# A nanobody against glucose-6-phosphate isomerase, mutant by mutant

Our target was glucose-6-phosphate isomerase from a Chloroflexota bacterium, possibly just one domain of it: MTEFEPELIHNNERYKVEDTNFKFFTMSRTLLHPNQSTRGHSHPWPEIYVCTDGEGILILENPDEILDIKKGDLHKISSNRFHKVETIDGIEFHCFFQGVREH

Our starting binder was this nanobody: QVQLQESGGGLVQAGGSLRLSCAASGSISRILGMGWYRQAPGKQREFVAISGLVSIEYAGSVKGRFTISRDNAKNTVYLQMNSLEPEDTAVYYCNVVTRSGDYWGQGTQVTVSA

The predicted pose of the binder on its target:
Amino acid sequence: MTEFEPELIHNNERYKVEDTNFKFFTMSRTLLHPNQSTRGHSHPWPEIYVCTDGEGILILENPDEILDIKKGDLHKISSNRFHKVETIDGIEFHCFFQGVREH
Amino acid sequence: QVQLQESGGGLVQAGGSLRLSCAASGSISRILGMGWYRQAPGKQREFVAISGLVSIEYAGSVKGRFTISRDNAKNTVYLQMNSLEPEDTAVYYCNVVTRSGDYWGQGTQVTVSA
């Protein structure tokens, strides 16, 4: 019996994104390809980002901040705060949020 | 540990152009981003533009009129300001974000006359 099956959300030249639903929260695994950035956005739920491989930067708005993000780093992203990840050599990070992804 | 040298400010008539530059020197660790902020009299410092690793972001009020660029070999960031308006009058600050900390320039005055 298979548990916690990942669902493929995106798989393109920018990144590969898979969601695993754990009943009360989602773990979203993102593999951001070299020389790419995520689409910047905000949403009403907070998230926790954990970098598991590679490195890059986390760009936040107001106050505008740029944070280093490398293997082992953890960043909390507040509700409604713009955020974007960029990388030169590729980065893998996991996002944790309550509930499921809204499209 | 990082020194910033800003230049390019001054007085210009509305509709005119100016180009700001900011060169970073000293013990420079990995640069995460370079950008520009401004502060008008009686107002809070506000974001203008930033160049990250891959992408560039602008404040809505300057998008289409201002262009940020970098010369990574010289650790220098530029701000080309076109179609200047009196509301762009402010002290403009260079900001360099590194792994070890944030650095700010001393500011350069930009004054746009009607």

The site was a stretch of strands and loops where the target's hydrophobic Ile57, Ile59 and Ile66 lay among its charged Glu55, Asp68, Lys84 and Glu86. The nanobody met it with all three CDR loops and some framework. Residues are numbered sequentially along each chain, not by an antibody scheme. Every structure and every verdict on binding here was computed, not measured.

A script chose the substitutions, making each mutant from the best design so far, which I'll call the template.

## 1. Val54→Tyr

Val54, in CDR2, rested against target Asn35, Gln36 and Glu86, with a backbone hydrogen bond to that glutamate. The predicted effect of Val54→Tyr on binding was detrimental. The mutant could not be placed reliably on the target, perhaps because the ring needed more room than valine had.

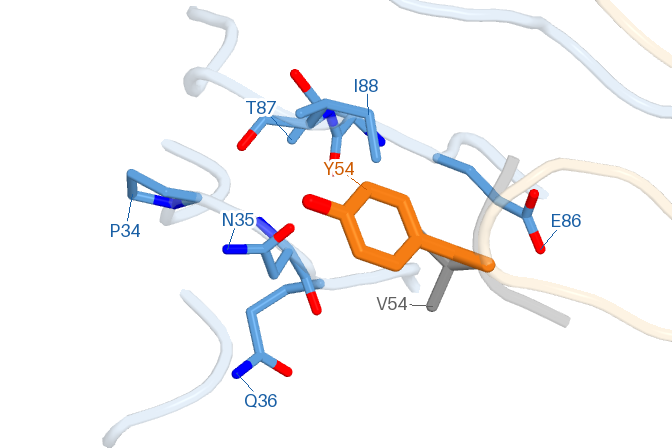
Val54→Tyr laid onto the template's pose, with the old side chain gray, the new one orange, and target residues including Asn35, Gln36 and Glu86 blue. Here and below, any dashes link polar atoms that lie close in one sampled model; the text follows the consensus of the predictions, so the two can differ.

## 2. Leu32→Met/Val54→Leu/Ser55→Arg

Along with Val54, this mutant changed CDR1's Leu32, which touched target Ile57 and Asp68, and CDR2's Ser55, which hydrogen-bonded to target Lys84 and Glu86. The variant was predicted to bind worse. No trustworthy pose emerged, so we couldn't single out a culprit.

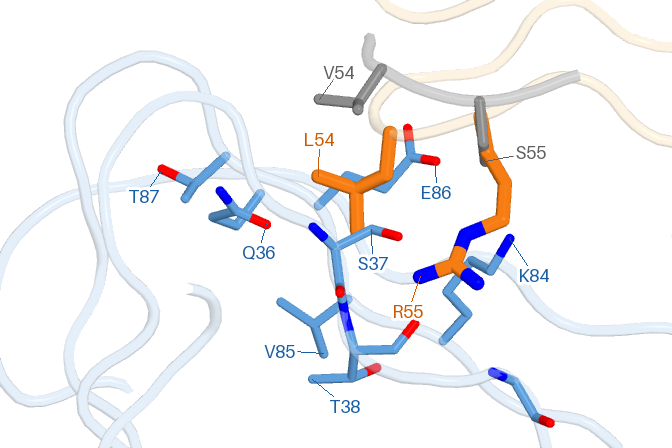
Val54→Leu/Ser55→Arg laid onto the template's pose, near target Gln36, Ser37, Lys84 and Glu86.

## 3. Leu32→Ile

Leu32 lay against target Ile57 and Asp68. Here's what Leu32→Ile did to this binder: it lowered the predicted affinity. The binding geometry was uncertain, but isoleucine branches closer to the backbone, and that shape may have fitted poorly.

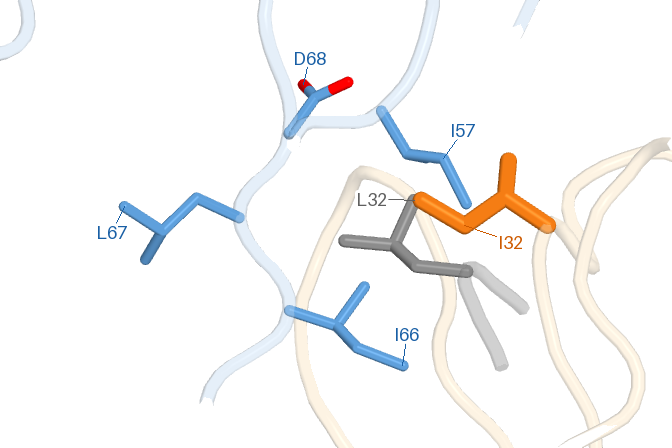
Leu32→Ile beside target Ile57, Ile66, Leu67 and Asp68.

## 4. Ile56→Thr

The binder's Ile56, in CDR2, had no lasting contact with the target. Computed affinity following Ile56→Thr turned out higher, and this mutant became the template. Threonine made no steady contact either, and binder Arg30 lost its salt bridge to target Asp68, so the contacts didn't explain the gain.

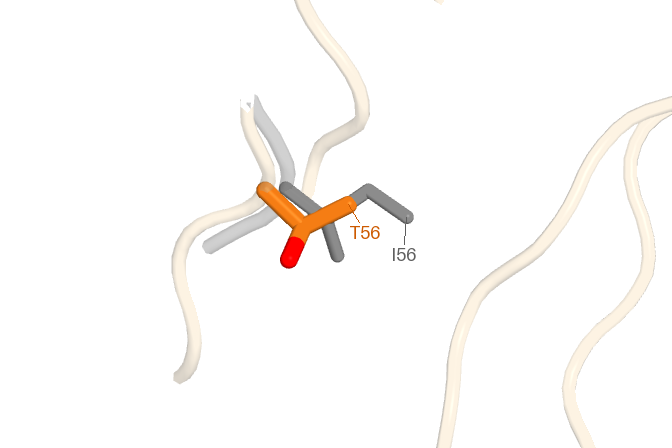
Ile56→Thr, with no target residue close enough to draw.

## 5. Val97→Ile

Val97, in CDR3, leaned on target Ile66. The Val97→Ile variant was a keeper, predicted to bind better, and became the template. Isoleucine kept the same partner, and its extra carbon may have filled the space more snugly. Elsewhere, the binder's framework Tyr37 gained a hydrogen bond to target Asp64, while binder Arg99 came near the like charge of target Lys70.

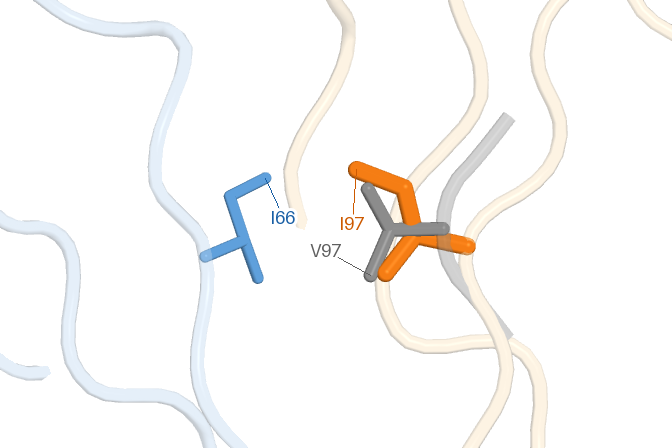
Val97→Ile next to target Ile66.

## 6. Arg30→Lys/Leu32→Met/Ser55→Trp

CDR1's Arg30 formed a salt bridge with target Glu55, Leu32 touched target Ile57 and Asp68, and Ser55 bonded to target Lys84 and Glu86. The modelled effect of the three substitutions on binding was detrimental.

Lys30 paired with target Glu55 and Asp68, Met32 added target Leu67, and Trp55 reached target Ile59. But the serine's side-chain hydrogen bonds were gone, as was binder Tyr37's, and the extra packing may not have repaid those losses.

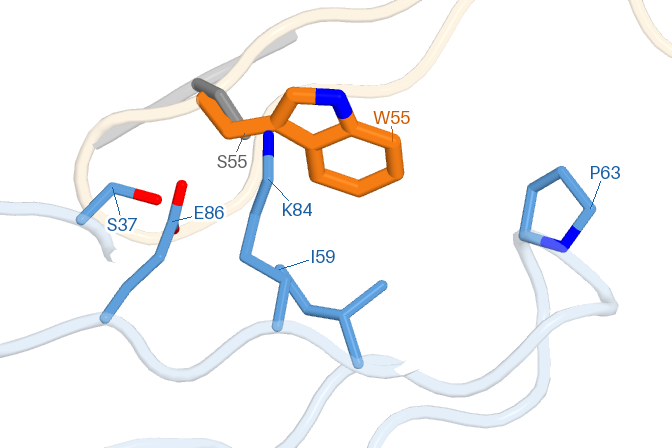
Ser55→Trp among target Ser37, Ile59, Lys84 and Glu86.

## 7. Leu32→Phe

Leu32 still sat on target Ile57 and Asp68, in a template carrying Thr56 and Ile97. The Leu32→Phe variant was expected to bind far worse. It had no dependable pose; possibly the ring could not be accommodated among this template's side chains.

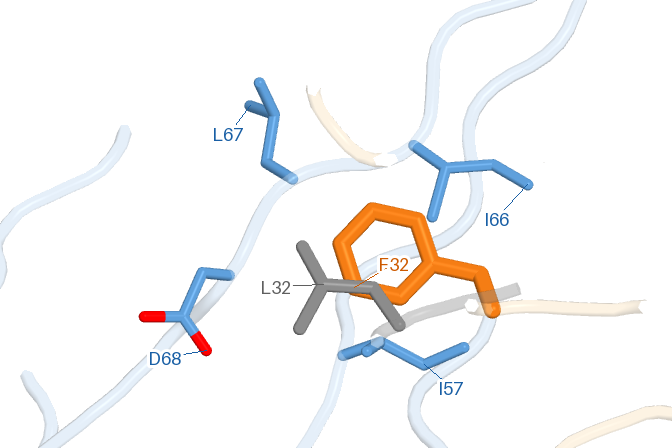
Leu32→Phe with target Ile57, Ile66, Leu67 and Asp68.

## 8. Leu32→Ile

The same leucine, with the same partners, became isoleucine again, now on the updated template. Here's what that did: it lowered the predicted affinity sharply. Ile32 kept target Ile57 and Asp68 and even added Ile66, so the contacts alone didn't account for the loss. Two setbacks suggested that branching next to the backbone was unwelcome here.

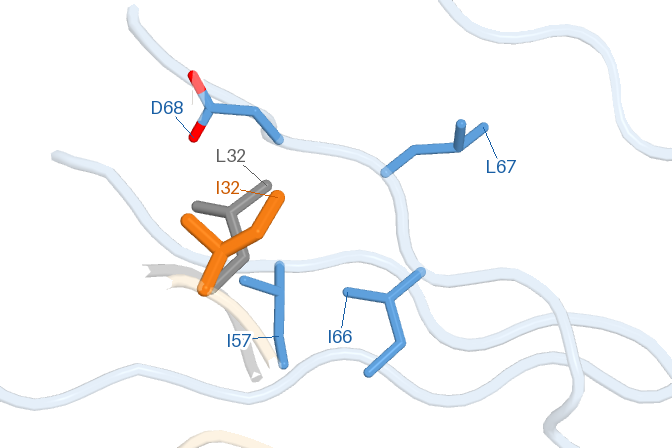
Leu32→Ile against target Ile57, Ile66 and Asp68.

## 9. Val54→Gln

Val54 by now nestled against target Asn35, Gln36, Ser37 and Glu86. Predicted affinity following Val54→Gln turned out far lower. No convincing pose remained, and I'd infer that a longer, polar side chain could not reproduce valine's compact fit.

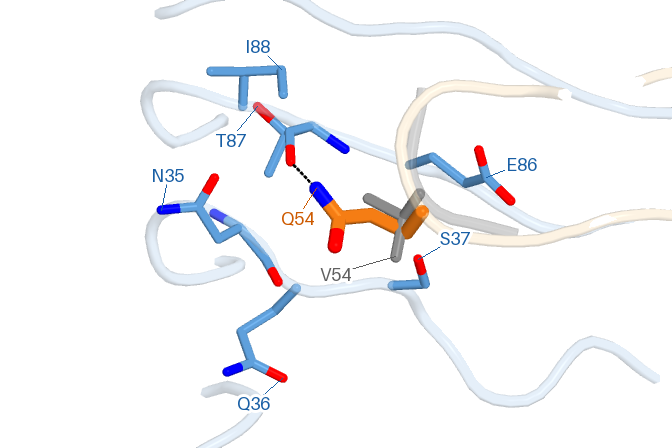
Val54→Gln near target Asn35, Gln36, Ser37 and Glu86.

## 10. Ser55→Thr

Ser55 hydrogen-bonded to target Lys84 and Glu86. The Ser55→Thr variant brought no real gain or loss in predicted binding, so serine stayed. Threonine preserved those bonds and added some packing against target Glu86, suggesting that the shared hydroxyl was what counted.

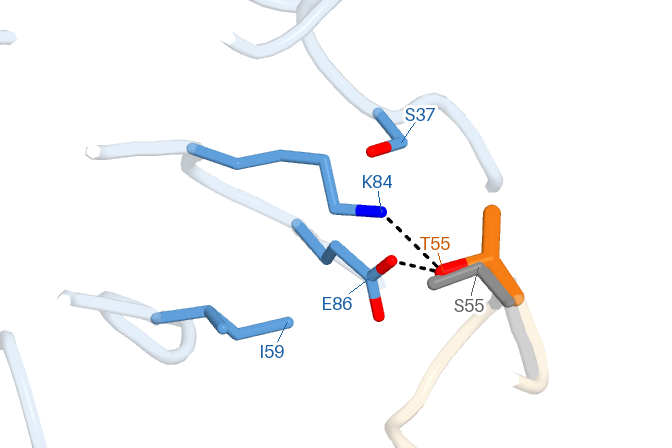
Ser55→Thr with target Ser37, Ile59, Lys84 and Glu86.

## 11. Leu32→Phe/Gly52→Leu/Ile97→Val

Leu32 touched target Ile57 and Asp68, CDR2's Gly52 only grazed target Ile57, Ile66 and Glu86, and Ile97 rested on target Ile66. The predicted effect of this combination on binding was favorable, and it became the template.

Phe32 added target Ile66 to leucine's partners, Leu52 covered target Ile57, Ile59 and Ile66, and the restored Val97 held target Ile66, though binder Ile50 let go of it. Remember that phenylalanine alone had fared badly. Perhaps the smaller valine made room for it while Leu52 buried hydrophobic surface, but no mutant separated those contributions.

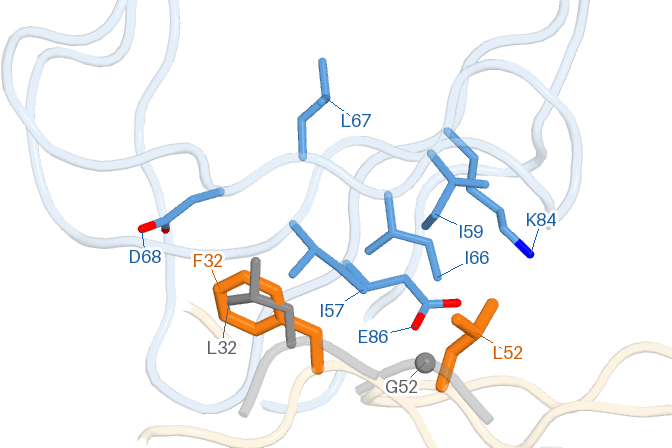
Leu32→Phe/Gly52→Leu over target Ile57, Ile59, Ile66 and Asp68.

## 12. Arg30→Gln/Phe32→Trp/Leu53→Ile

Arg30 paired with target Glu55, Phe32 covered target Ile57, Ile66 and Asp68, and CDR2's Leu53 touched target Gly56, Ile57, Glu86 and Ile88. This variant was modelled as binding worse.

Gln30 found no steady partner, and Ile53 traded target Gly56 for Thr87. Trp32 reached target Leu67, but binder Leu52 slipped off target Ile57 and Ile66. The lost salt bridge and the disturbed packing were both plausible causes.

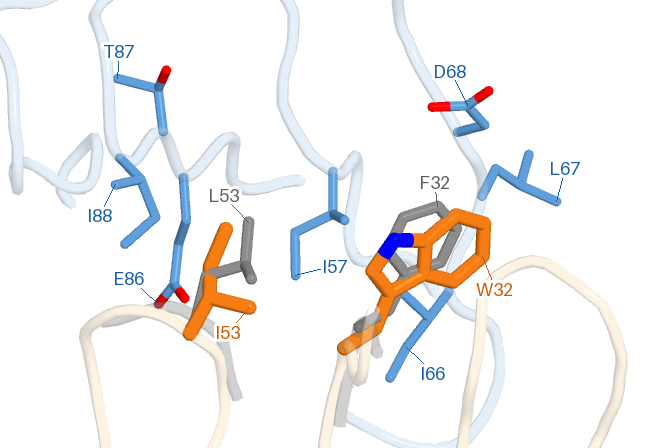
Phe32→Trp/Leu53→Ile with target Ile57, Ile66, Leu67, Glu86 and Ile88.

## 13. Leu52→Arg/Ser55→Leu/Arg99→His

Leu52 covered the target's isoleucine patch, Ser55 bonded to target Lys84 and Glu86, and CDR3's Arg99 formed salt bridges with target Glu55 and Asp68. Here's what replacing them did: it greatly lowered the computed affinity.

Arg52 gained a salt bridge to target Glu86 but sat near the positive target Lys84. Leu55 lost the serine's hydrogen bonds, and His99 made only a hydrogen bond to target Asp68. Those polar losses probably outweighed the new contacts.

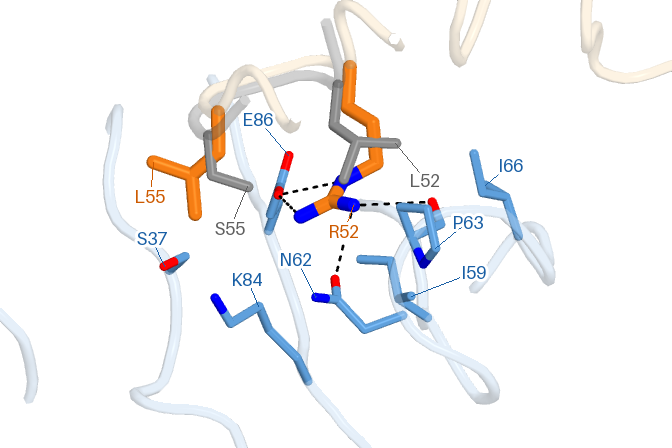
Leu52→Arg/Ser55→Leu among target Ile59, Asn62, Lys84 and Glu86.

## 14. Val54→Lys

Val54 still lay against target Asn35, Gln36, Ser37 and Glu86. Modelled affinity following Val54→Lys turned out lower. Lysine hydrogen-bonded to the backbone of target Asn35 but left Gln36 and Ser37, and binder Tyr37 lost its bond to target Asp64. Once more, a larger residue seemed unable to sit as valine did.

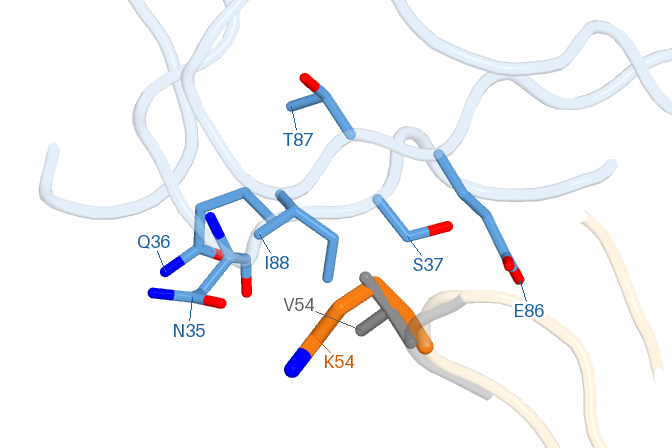
Val54→Lys beside target Asn35, Gln36, Ser37 and Glu86.

## 15. Arg30→Ser/Phe32→Tyr/Glu57→Ile

Arg30 paired with target Glu55, and Phe32 lay on target Ile57, Ile66 and Asp68. The binder's Glu57, in CDR2, hydrogen-bonded to target Asn62 and formed a salt bridge with target Lys84. This variant was one to drop, predicted to bind worse.

Tyr32 gained a hydrogen bond to target Asp68 and the new isoleucine touched target Asn62 and Pro63, but Ser30 held nothing steadily. Giving up the charge pairs was the likely cost.

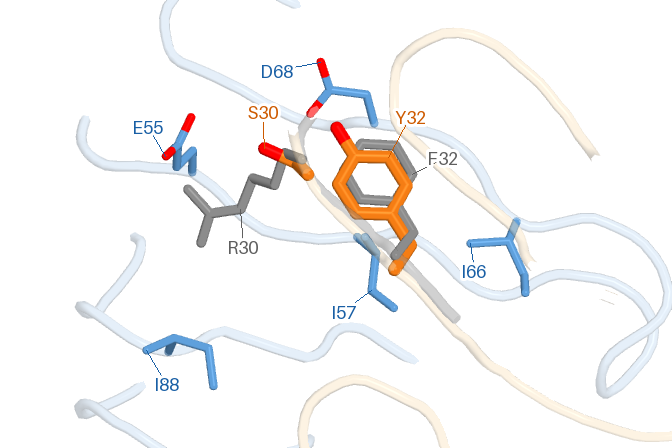
Arg30→Ser/Phe32→Tyr near target Glu55, Ile57, Ile66 and Asp68.

## 16. Phe32→Glu/Leu52→Ile/Leu53→Trp

The binder's Phe32, Leu52 and Leu53 all converged on target Ile57. The predicted effect of replacing them was strongly detrimental. Without a credible pose we could only speculate: glutamate may have been repelled by target Asp68, or tryptophan may have been too bulky.

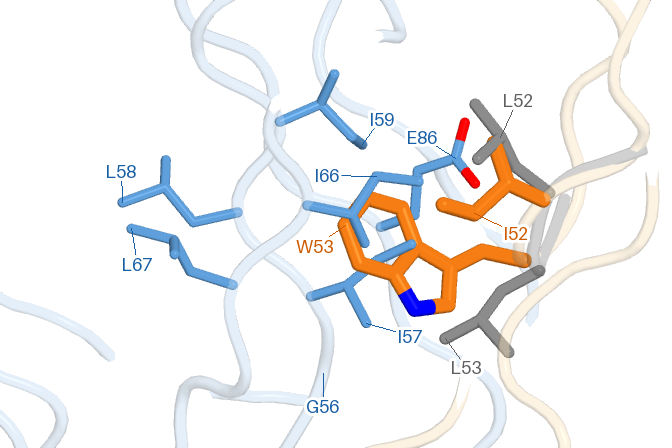
Leu52→Ile/Leu53→Trp laid onto the template's pose, with target Gly56, Ile57, Ile59, Ile66 and Glu86.

## 17. Arg30→Tyr/Phe32→Trp/Ser55→Val

Arg30 held target Glu55, Phe32 covered target Ile57, Ile66 and Asp68, and Ser55 bonded to target Lys84 and Glu86. This variant was predicted to bind far worse.

Tyr30 and Val55 merely brushed the target, without the old polar bonds. Trp32 again reached target Leu67, and binder Leu52 again lost part of the patch, hinting that tryptophan crowded the interface.

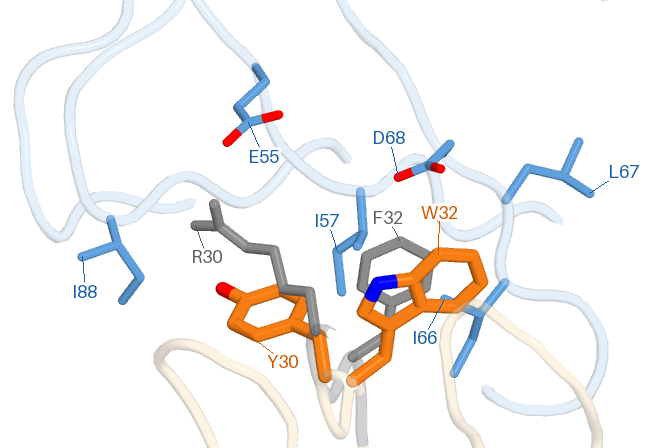
Arg30→Tyr/Phe32→Trp with target Glu55, Ile57, Leu67, Asp68 and Ile88.

## 18. Leu52→Tyr

Leu52 spanned target Ile57, Ile59 and Ile66. Here's what Leu52→Tyr did: it left the predicted affinity about unchanged, so leucine stayed. Tyrosine covered the same isoleucines, which apparently sufficed even though binder Tyr37 lost target Asp64 and binder Ile50 lost target Pro63.

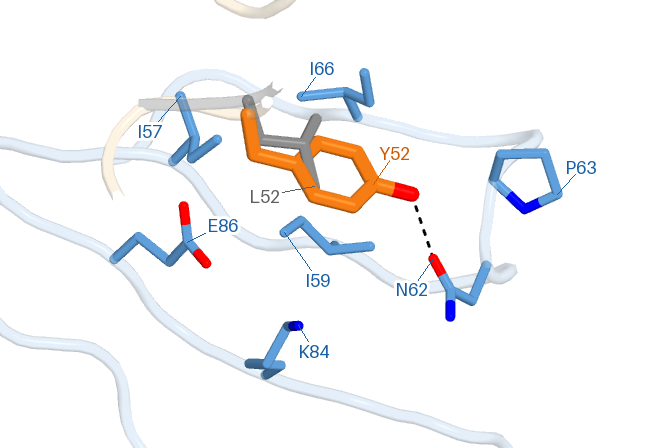
Leu52→Tyr over target Ile57, Ile59 and Ile66.

## The best design and what this target wants

The best design was mutant 11: QVQLQESGGGLVQAGGSLRLSCAASGSISRIFGMGWYRQAPGKQREFVAISLLVSTEYAGSVKGRFTISRDNAKNTVYLQMNSLEPEDTAVYYCNVVTRSGDYWGQGTQVTVSA

It differed from the start by Leu32→Phe/Gly52→Leu/Ile56→Thr and was predicted to bind far better, though confidence in its modelled interface was only moderate.

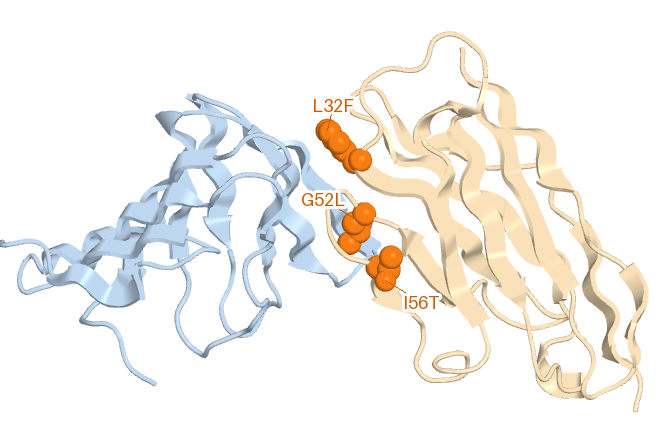
The final complex, with the target pale blue, the binder pale orange, and the side chains changed from the start as orange spheres.

So what did the predictions favor? At the center, they favored covering target Ile57, Ile59 and Ile66 with the binder's Phe32, Leu52, Leu53 and Val97. Tyrosine served about as well at position 52. Context mattered: Phe32 was part of a gain alongside Leu52 and Val97, yet did far worse with Gly52 and Ile97. Threonine was preferred to isoleucine at binder position 56, for no reason visible in the contacts.

Around that center, they favored matched polar partners: binder Arg30 for target Glu55, binder Arg99 for target Glu55 and Asp68, and binder Glu57 for target Lys84, although those charges were only ever changed in combinations. Binder position 55 did best with a small hydroxyl side chain facing target Lys84 and Glu86, and position 54 with compact valine, while the CDR2 backbone bonded to target Glu86.

The predictions argued against larger residues at binder position 54, isoleucine and probably tryptophan at 32, and combinations that bought extra contact at the price of the surrounding salt bridges and hydrogen bonds.